# Side-chain substitutions in a minibinder against a DUF4160 protein

The target was a DUF4160 domain-containing protein from Alphaproteobacteria: MPTVLTIRNIRVAIYTNDHPPPHVHALKGNQAEARFKLNCPEGPVELWDHEGFRLSELNEISAAITDHLGDICRKWREIHG

The starting design was a helical minibinder of 72 residues: QRELLRILAAMQNYGGFSYEEIKELVEQLKGGPLSRREKMLFYNAFRINAKNNDLSKEEVEELKAAFLAAIA

Predicted complex (target, then binder):
């Protein structure tokens, strides 16, 4: 379960036991989880679903994924491609 | 454009934008000074707001299509 970003106590990871479409999981301990579709290679990143996150947290995570999208898409291909 | 970036920050942190406000925003993004990255951040904020706001299904689909066209 490679971590691709960490934002304070939020971990963004690619699950190795997963499937298309390309996406990542954001985790805030056991309090919150979200999935974001990457729409590789160029985005836009889209919130797929979530439970437990605040609006500002979701936007912060989405912006961070967008800023690293190329690297994250390459990693997703390495793992699942 | 500093005003559009202020609106982005507000949308990212507070939500609560109406259909008409978002529609007008999308028109400003077309041909405006913002980079593709900045337009994608607006799209992300819109999609996140749609899940947490009172937009109808029809309104969401209409605005989604307009945003994607403005980004392309």
């Amino acid at each position: 379960m490679p971590t691709v970003l960490t934002i304070r106590n939020i971990r963004v990871a690619i699950y190795t036991n997963d499937h298309p479409p390309p996406h990542v999981h954001a985790l805030k301990g056991n309090q919150a989880e979200a999935r974001f579709k990457l729409n590789c290679p160029e985005g836009p990143v889209e919130l797929w679903d979530h439970e437990g996150f605040r609006l500002s947290e979701l936007n912060e995570i989405s912006a961070a994924i967008t800023d690293h999208l190329g690297d994250i898409c390459r990693k997703w291909r390495e793992i699942h491609g | 454009q500093r005003e559009l970036l202020r609106i982005l920050a507000a949308m990212q942190n507070y939500g609560g934008f109406s259909y008409e406000e978002i529609k007008e925003l999308v028109e400003q993004l077309k041909g405006g000074p913002l980079s593709r990255r900045e337009k994608m951040l607006f799209y992300n904020a819109f999609r996140i707001n749609a899940k947490n706001n009172d937009l109808s299904k029809e309104e969401v689909e209409e605005l989604k299509a307009a945003f994607l066209a403005a980004i392309a």

The site on the target combined a loop (E42 to P44), a strand (V45 to H50, with F36 nearby), a second loop (F53 and R54) and a helix face (L55, S56, L58, N59, S62 and T66). All structures and outcomes here were computed rather than measured, and real binding may differ.

Each variant was made from, and compared with, the best design so far, called the template. The first template was the starting design, which could not be placed reliably on the target. Below, residues belong to the binder unless marked as the target's.

## Y43I+L68A

Y43I+L68A appeared detrimental to predicted binding. It replaced an aromatic ring in helix 3 with a branched aliphatic group and shortened a leucine in helix 4. Neither design had a dependable pose, so contacts could not explain the decline. The template was kept.

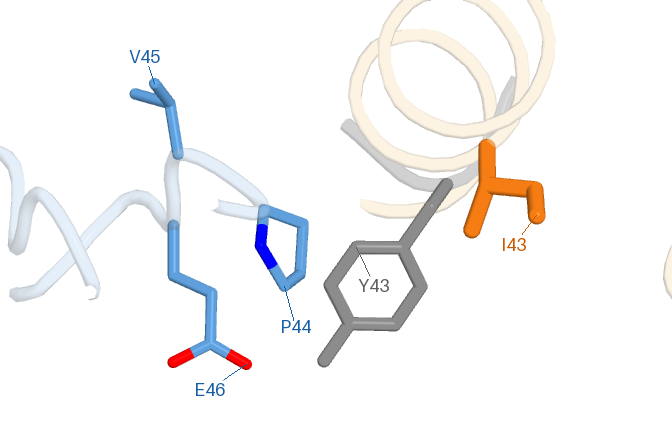
Y43I near target P44, V45 and E46, with the old side chain in gray, the new one in orange and target residues in blue. Only one of the repeated predictions is pictured each time, with dashes for its possible hydrogen bonds; only those that persist from model to model count as bonds in the text.

## R36Y+Y43R

Our calculations indicated that R36Y+Y43R disfavored complex formation. Arginine and tyrosine traded places along helix 3, preserving composition while moving a charge and a ring. The binder's placement remained uncertain, leaving the cause unknown, and the variant was dropped.

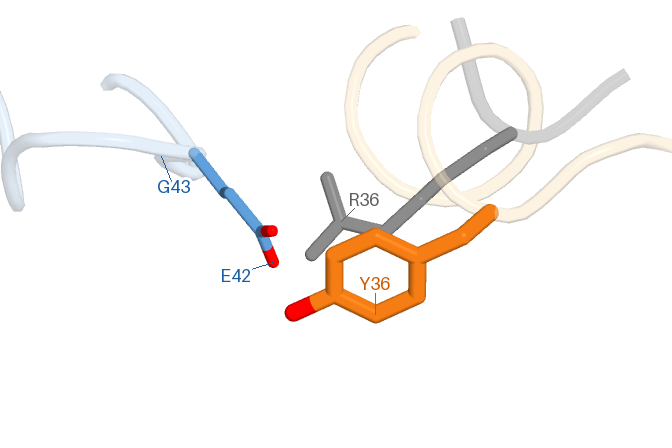
R36Y beside target E42 and G43.

## A45T+I48T

Modelled binding deteriorated after A45T+I48T. Both substitutions put threonine in helix 3, where its branched, polar side chain is generally a mediocre helix former. Without a trustworthy complex, no interface explanation was available. The starting design remained the template.

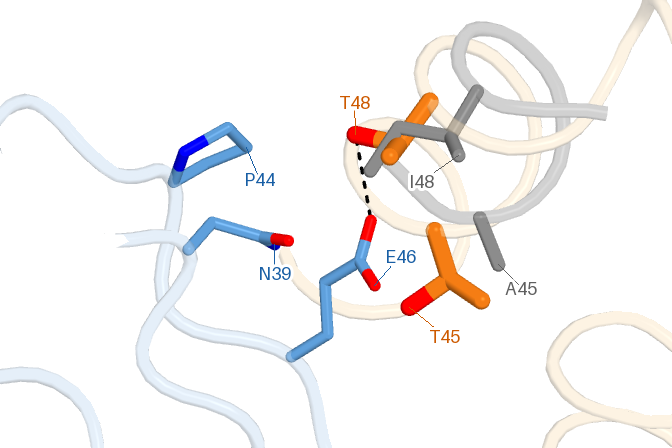
A45T+I48T near target N39, P44 and E46, with the old binder laid onto the new pose.

## R47N+K51F

R47N+K51F appeared beneficial to predicted binding and became the template. With two long, positive side chains in helix 3 replaced, the previously unsettled binder took a definite pose. N47 lay against target E46 and hydrogen-bonded to the backbone of target L47, while F51 rested on target L47, W48 and D49.

A short amide plausibly suited the strand's backbone, and a ring its nonpolar surface, although this variant could not separate their contributions.

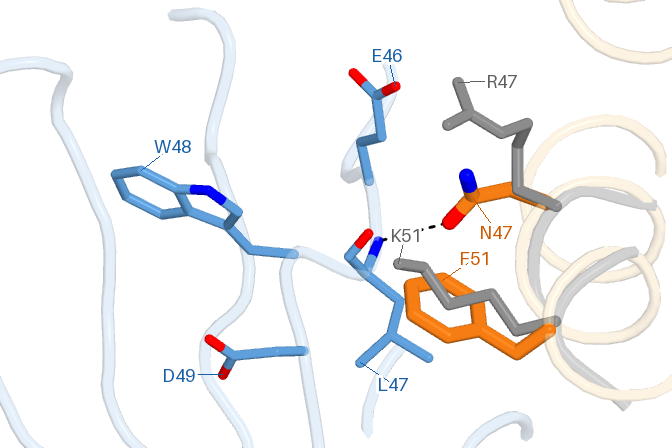
R47N+K51F along target E46, L47, W48 and D49.

## N47M

Our calculations indicated that N47M disfavored complex formation. Methionine still touched target E46, but the hydrogen bond to the backbone of target L47 disappeared, and F51 lost contact with target W48. This suggested that position 47 needed a polar group as well as bulk, and N47 stayed.

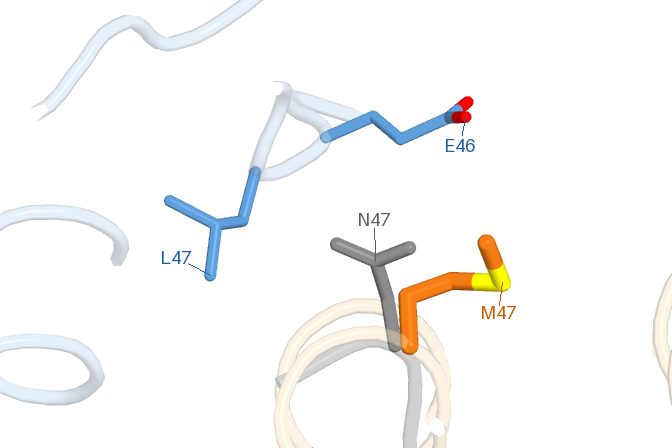
N47M beside target E46 and L47.

## R37W+N49I

Predicted binding deteriorated sharply after R37W+N49I. In the template's helix 3, R37 formed a salt bridge with target D67 and N49 grazed target L55. The variant had no reliable pose and was discarded. Tryptophan could not supply the charge pairing, but either substitution might have caused the damage.

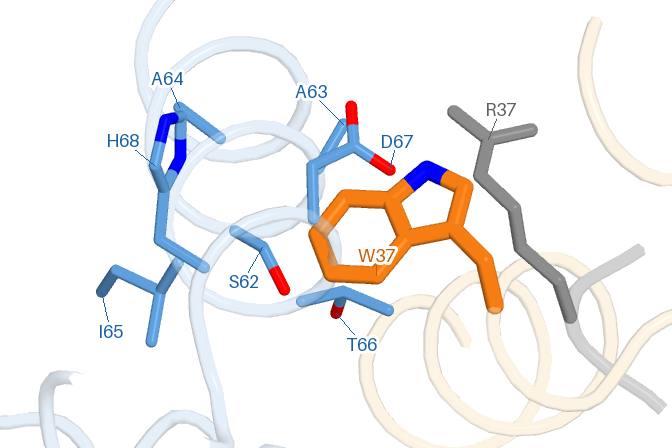
R37W near target S62 to H68, with the variant laid onto the template's pose.

## L41E

L41E appeared highly detrimental to modelled binding. Leucine, in helix 3, had leaned against target A63 and T66, whereas the glutamate variant could no longer be placed with confidence. A charge was probably costly against these small, uncharged side chains. L41 was retained.

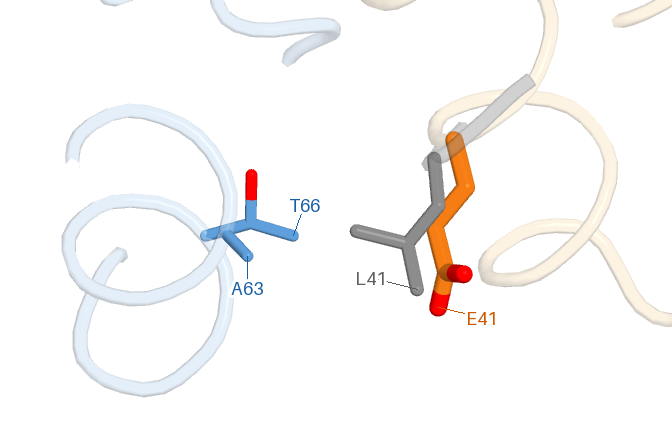
L41E facing target A63 and T66.

## N13L

Our calculations indicated that N13L strongly disfavored complex formation. N13, in helix 1, had only brushed target L55 and S56, yet leucine left the pose uncertain. Such light contact did not account for so large an effect. The template was unchanged.

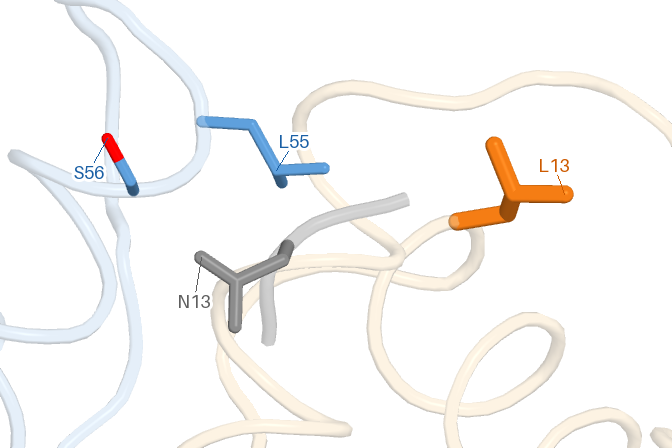
N13L near target L55 and S56, with the variant superimposed on the template's pose.

## F51A

Computed binding deteriorated after F51A. The ring had covered target L47, W48 and D49, while alanine made no consistent contact. This single substitution showed that F51 contributed in its own right, most likely by reaching a surface that a methyl group could not. F51 was kept.

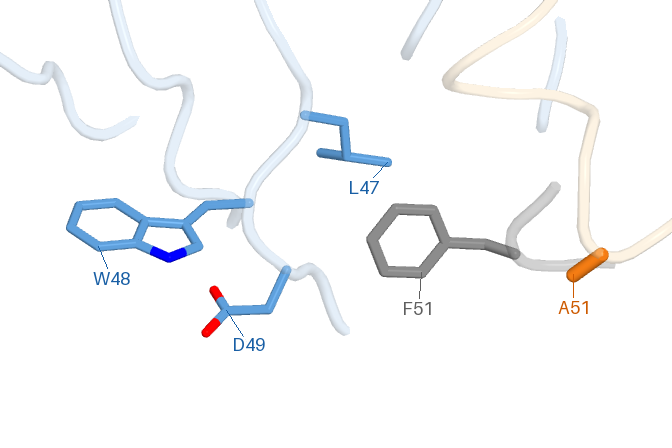
F51A opposite target L47, W48 and D49.

## N44Q

N44Q appeared beneficial to predicted binding and was carried forward. N44, in helix 3, had touched target S62 and hydrogen-bonded to target S62 and T66. Glutamine preserved those bonds, added contact with target V45 and hydrogen-bonded to its backbone, although L41 lost contact with target T66. The extra methylene seemed to let the amide bridge the target's helix and strand.

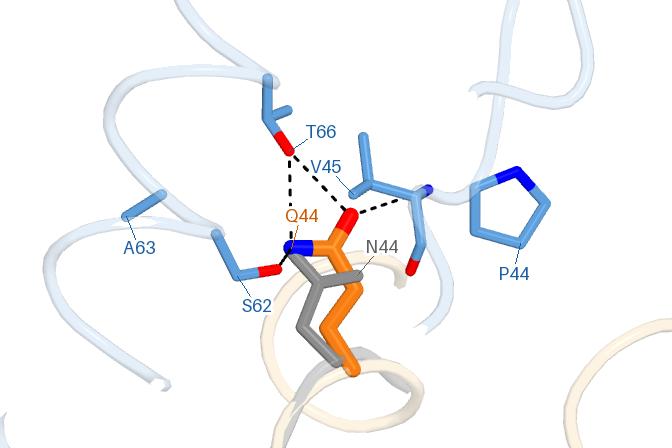
N44Q among target P44, V45, S62, A63 and T66.

## M11I

Our calculations indicated that M11I strongly disfavored complex formation. M11, in helix 1, had made only marginal contact with target L55 and N59, and the variant lacked a dependable pose. The contacts explained little, though a branched side chain might have disturbed the binder's own packing. M11 stayed.

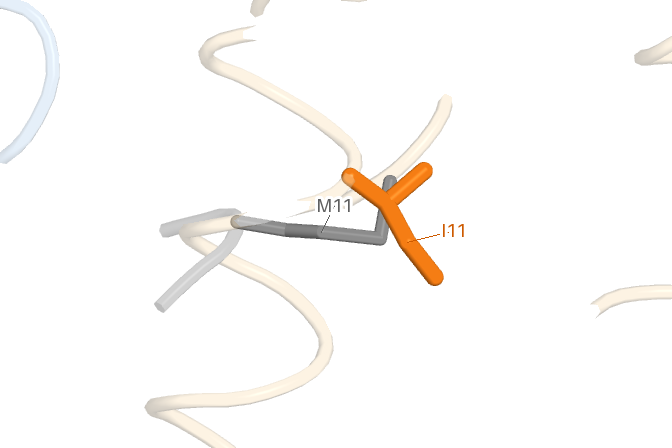
M11I with the variant laid onto the template's pose and no target residue close enough to draw.

## F51A in the Q44 template

Predicted binding deteriorated sharply when F51A was made in the template carrying Q44. Removing the ring from target L47, W48 and D49 now left the whole pose in doubt. The added backbone bond at position 44 evidently could not make up for F51, and the variant was rejected.

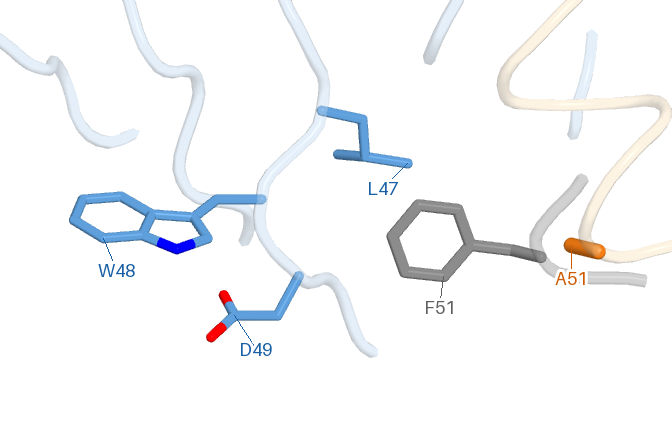
F51A near target L47, W48 and D49, with the variant superimposed on the template's pose.

## Q44I+A45S

Q44I+A45S appeared detrimental to computed binding. Isoleucine stayed against target V45 but gave up the hydrogen bonds to its backbone and to target S62 and T66. Next along helix 3, serine hydrogen-bonded to target N59, which alanine had scarcely reached. The losses at position 44 may have outweighed that bond, though serine could have carried its own cost. Neither substitution was kept.

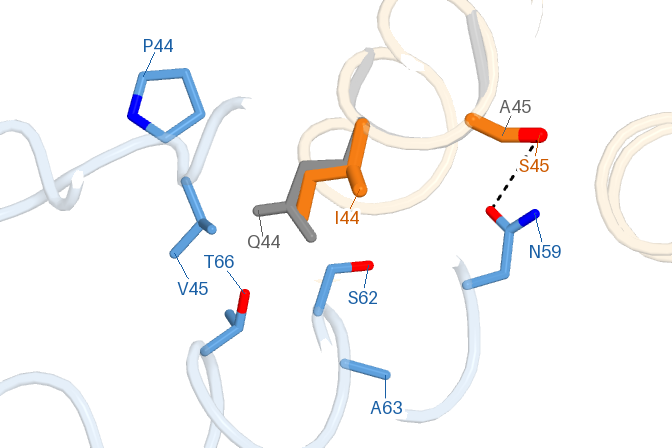
Q44I+A45S with target P44, V45, N59, S62, A63 and T66.

## N52F

Our calculations indicated that N52F favored complex formation, and it joined the template. N52, at the end of helix 3, had no consistent partner, whereas phenylalanine nestled among target H50, L55 and L58. The ring probably benefited from covering this largely nonpolar patch.

Other contacts shifted too. M40 gained target G43 and Q44 gained target P44, while L41, I48 and L68 parted from target A63, L55 and P44, respectively.

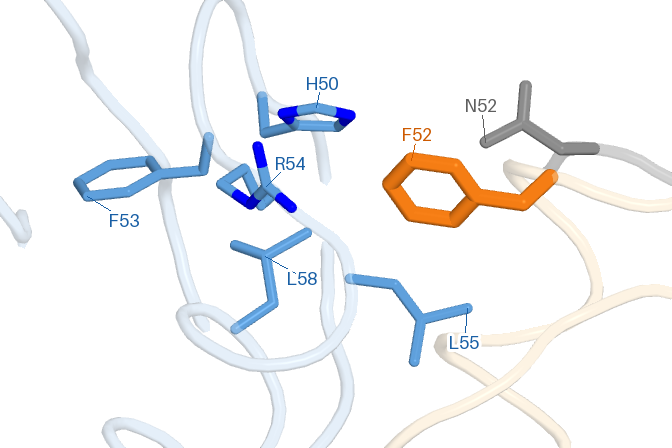
N52F among target H50, F53, R54, L55 and L58.

## N49F+N53G

Modelled binding improved after N49F+N53G, which became the template. Position 49 only skimmed target L55 before and after, and position 53, in the loop following helix 3, had no stable target contact in either form. Elsewhere, F52 gained contact with target R54, and R37 lost its salt bridge with target D67.

Direct contacts at the substituted positions did not explain the gain. A more flexible loop might have helped F52 settle, but neither substitution was tested alone.

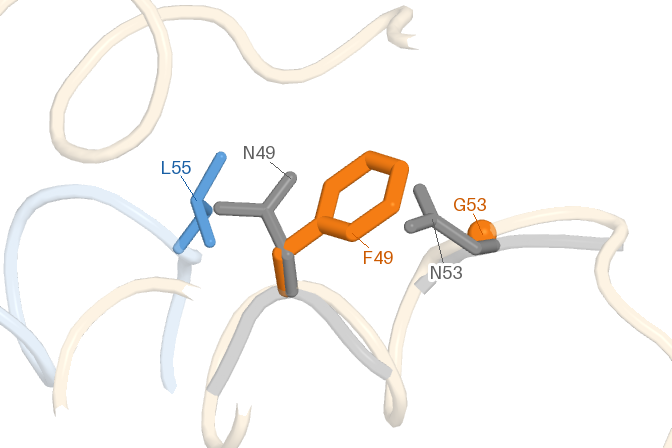
N49F+N53G near target L55.

## Q44N

Q44N appeared highly detrimental to predicted binding. The shorter amide still touched target V45 and hydrogen-bonded to target T66, and it added a bond to target S62. However, it lost contact with target P44 and the bond to the backbone of target V45. F52 also left target R54, and the return of R37's salt bridge with target D67 did not compensate. As with N44Q, reaching the strand backbone seemed to be what mattered. Q44 stayed.

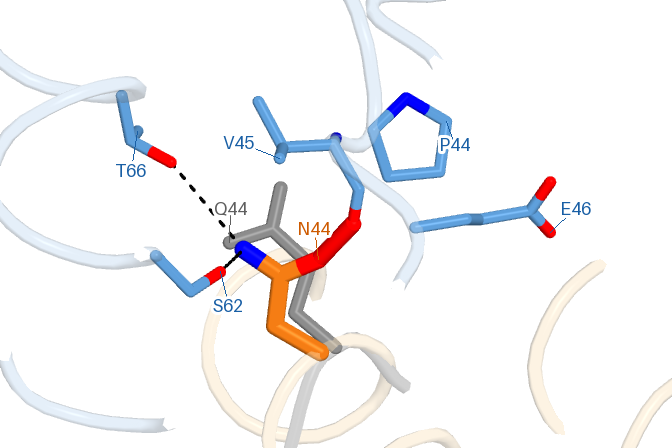
Q44N among target P44, V45, E46, S62 and T66.

## A45H

Our calculations indicated that A45H strongly disfavored complex formation. Histidine pressed against target N59 and hydrogen-bonded to it, where alanine had made only glancing contact, so the contacts alone did not explain the result. Crowding, or the cost of burying a polar group, might have been responsible. A45 was retained.

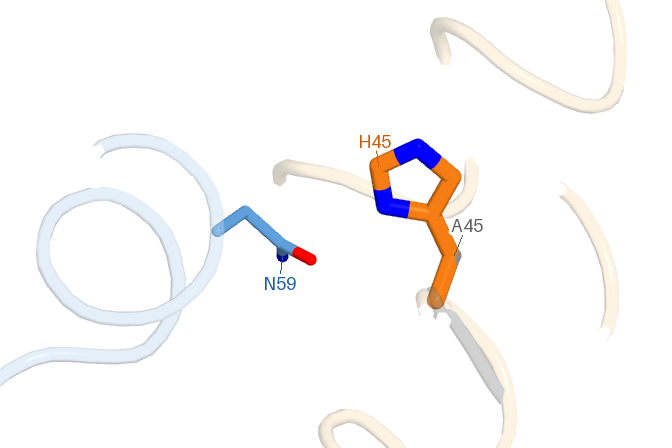
A45H beside target N59.

## Q12H+I48L

Predicted binding deteriorated sharply after Q12H+I48L. Position 12, in helix 1, kept its contact with target N59 and the hydrogen bond made through its own backbone. Position 48, in helix 3, still met target L47, L58 and N59. The unchanged partners offered no explanation, although side-chain shape might have mattered at either position. The template was kept.

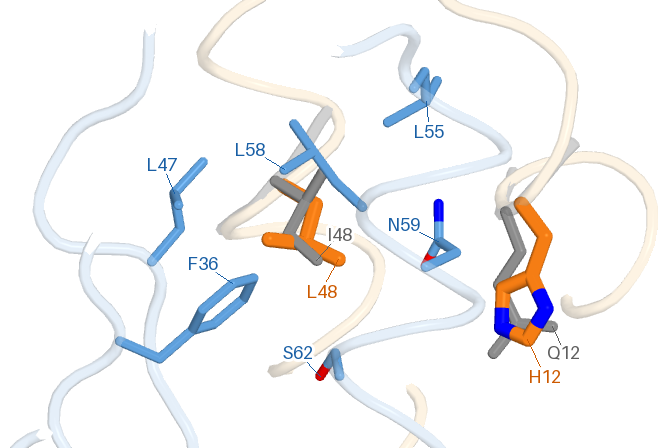
Q12H+I48L with target F36, L47, L55, L58, N59 and S62.

## The final design

The best design was the template established by N49F+N53G, carrying N44Q+R47N+N49F+K51F+N52F+N53G in all. Its predicted binding was far better than that of the starting design, and its interface was modelled with confidence.

Its sequence was: QRELLRILAAMQNYGGFSYEEIKELVEQLKGGPLSRREKMLFYQAFNIFAFFGDLSKEEVEELKAAFLAAIA

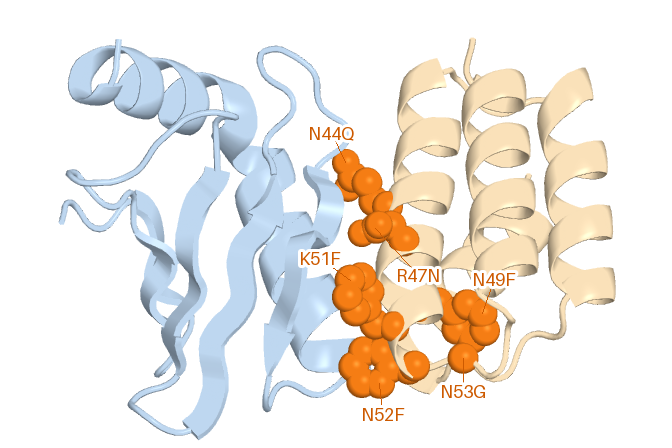
The final complex, with the target in pale blue, the binder in pale orange and side chains that differ from the start as orange spheres.

## What this target wanted from a binder

The predictions favored a helix that offered amides to the target's strand backbone and aromatic rings to the surfaces beside it. Position 44 did best with glutamine, long enough to link target V45 and T66, and position 47 with asparagine, bonded to the backbone of target L47. Phenylalanine suited position 51, over target L47 to D49, and position 52, against target H50, R54, L55 and L58.

Unchanged residues completed the modelled interface. I48 supplied nonpolar contact between the target's strand and helix, Q12 engaged target N59, and R36 paired with target E42. M40 covered target G43 and P44, while Y43 lay against target P44 and hydrogen-bonded to target E46. None of these was substituted alone, so their individual importance remained uncertain.

The predictions disfavored shortening Q44 or F51, replacing the N47 amide with methionine, and putting glutamate at position 41 or histidine at position 45. They also favored leaving M11 and N13 in place, despite how little those residues touched the target.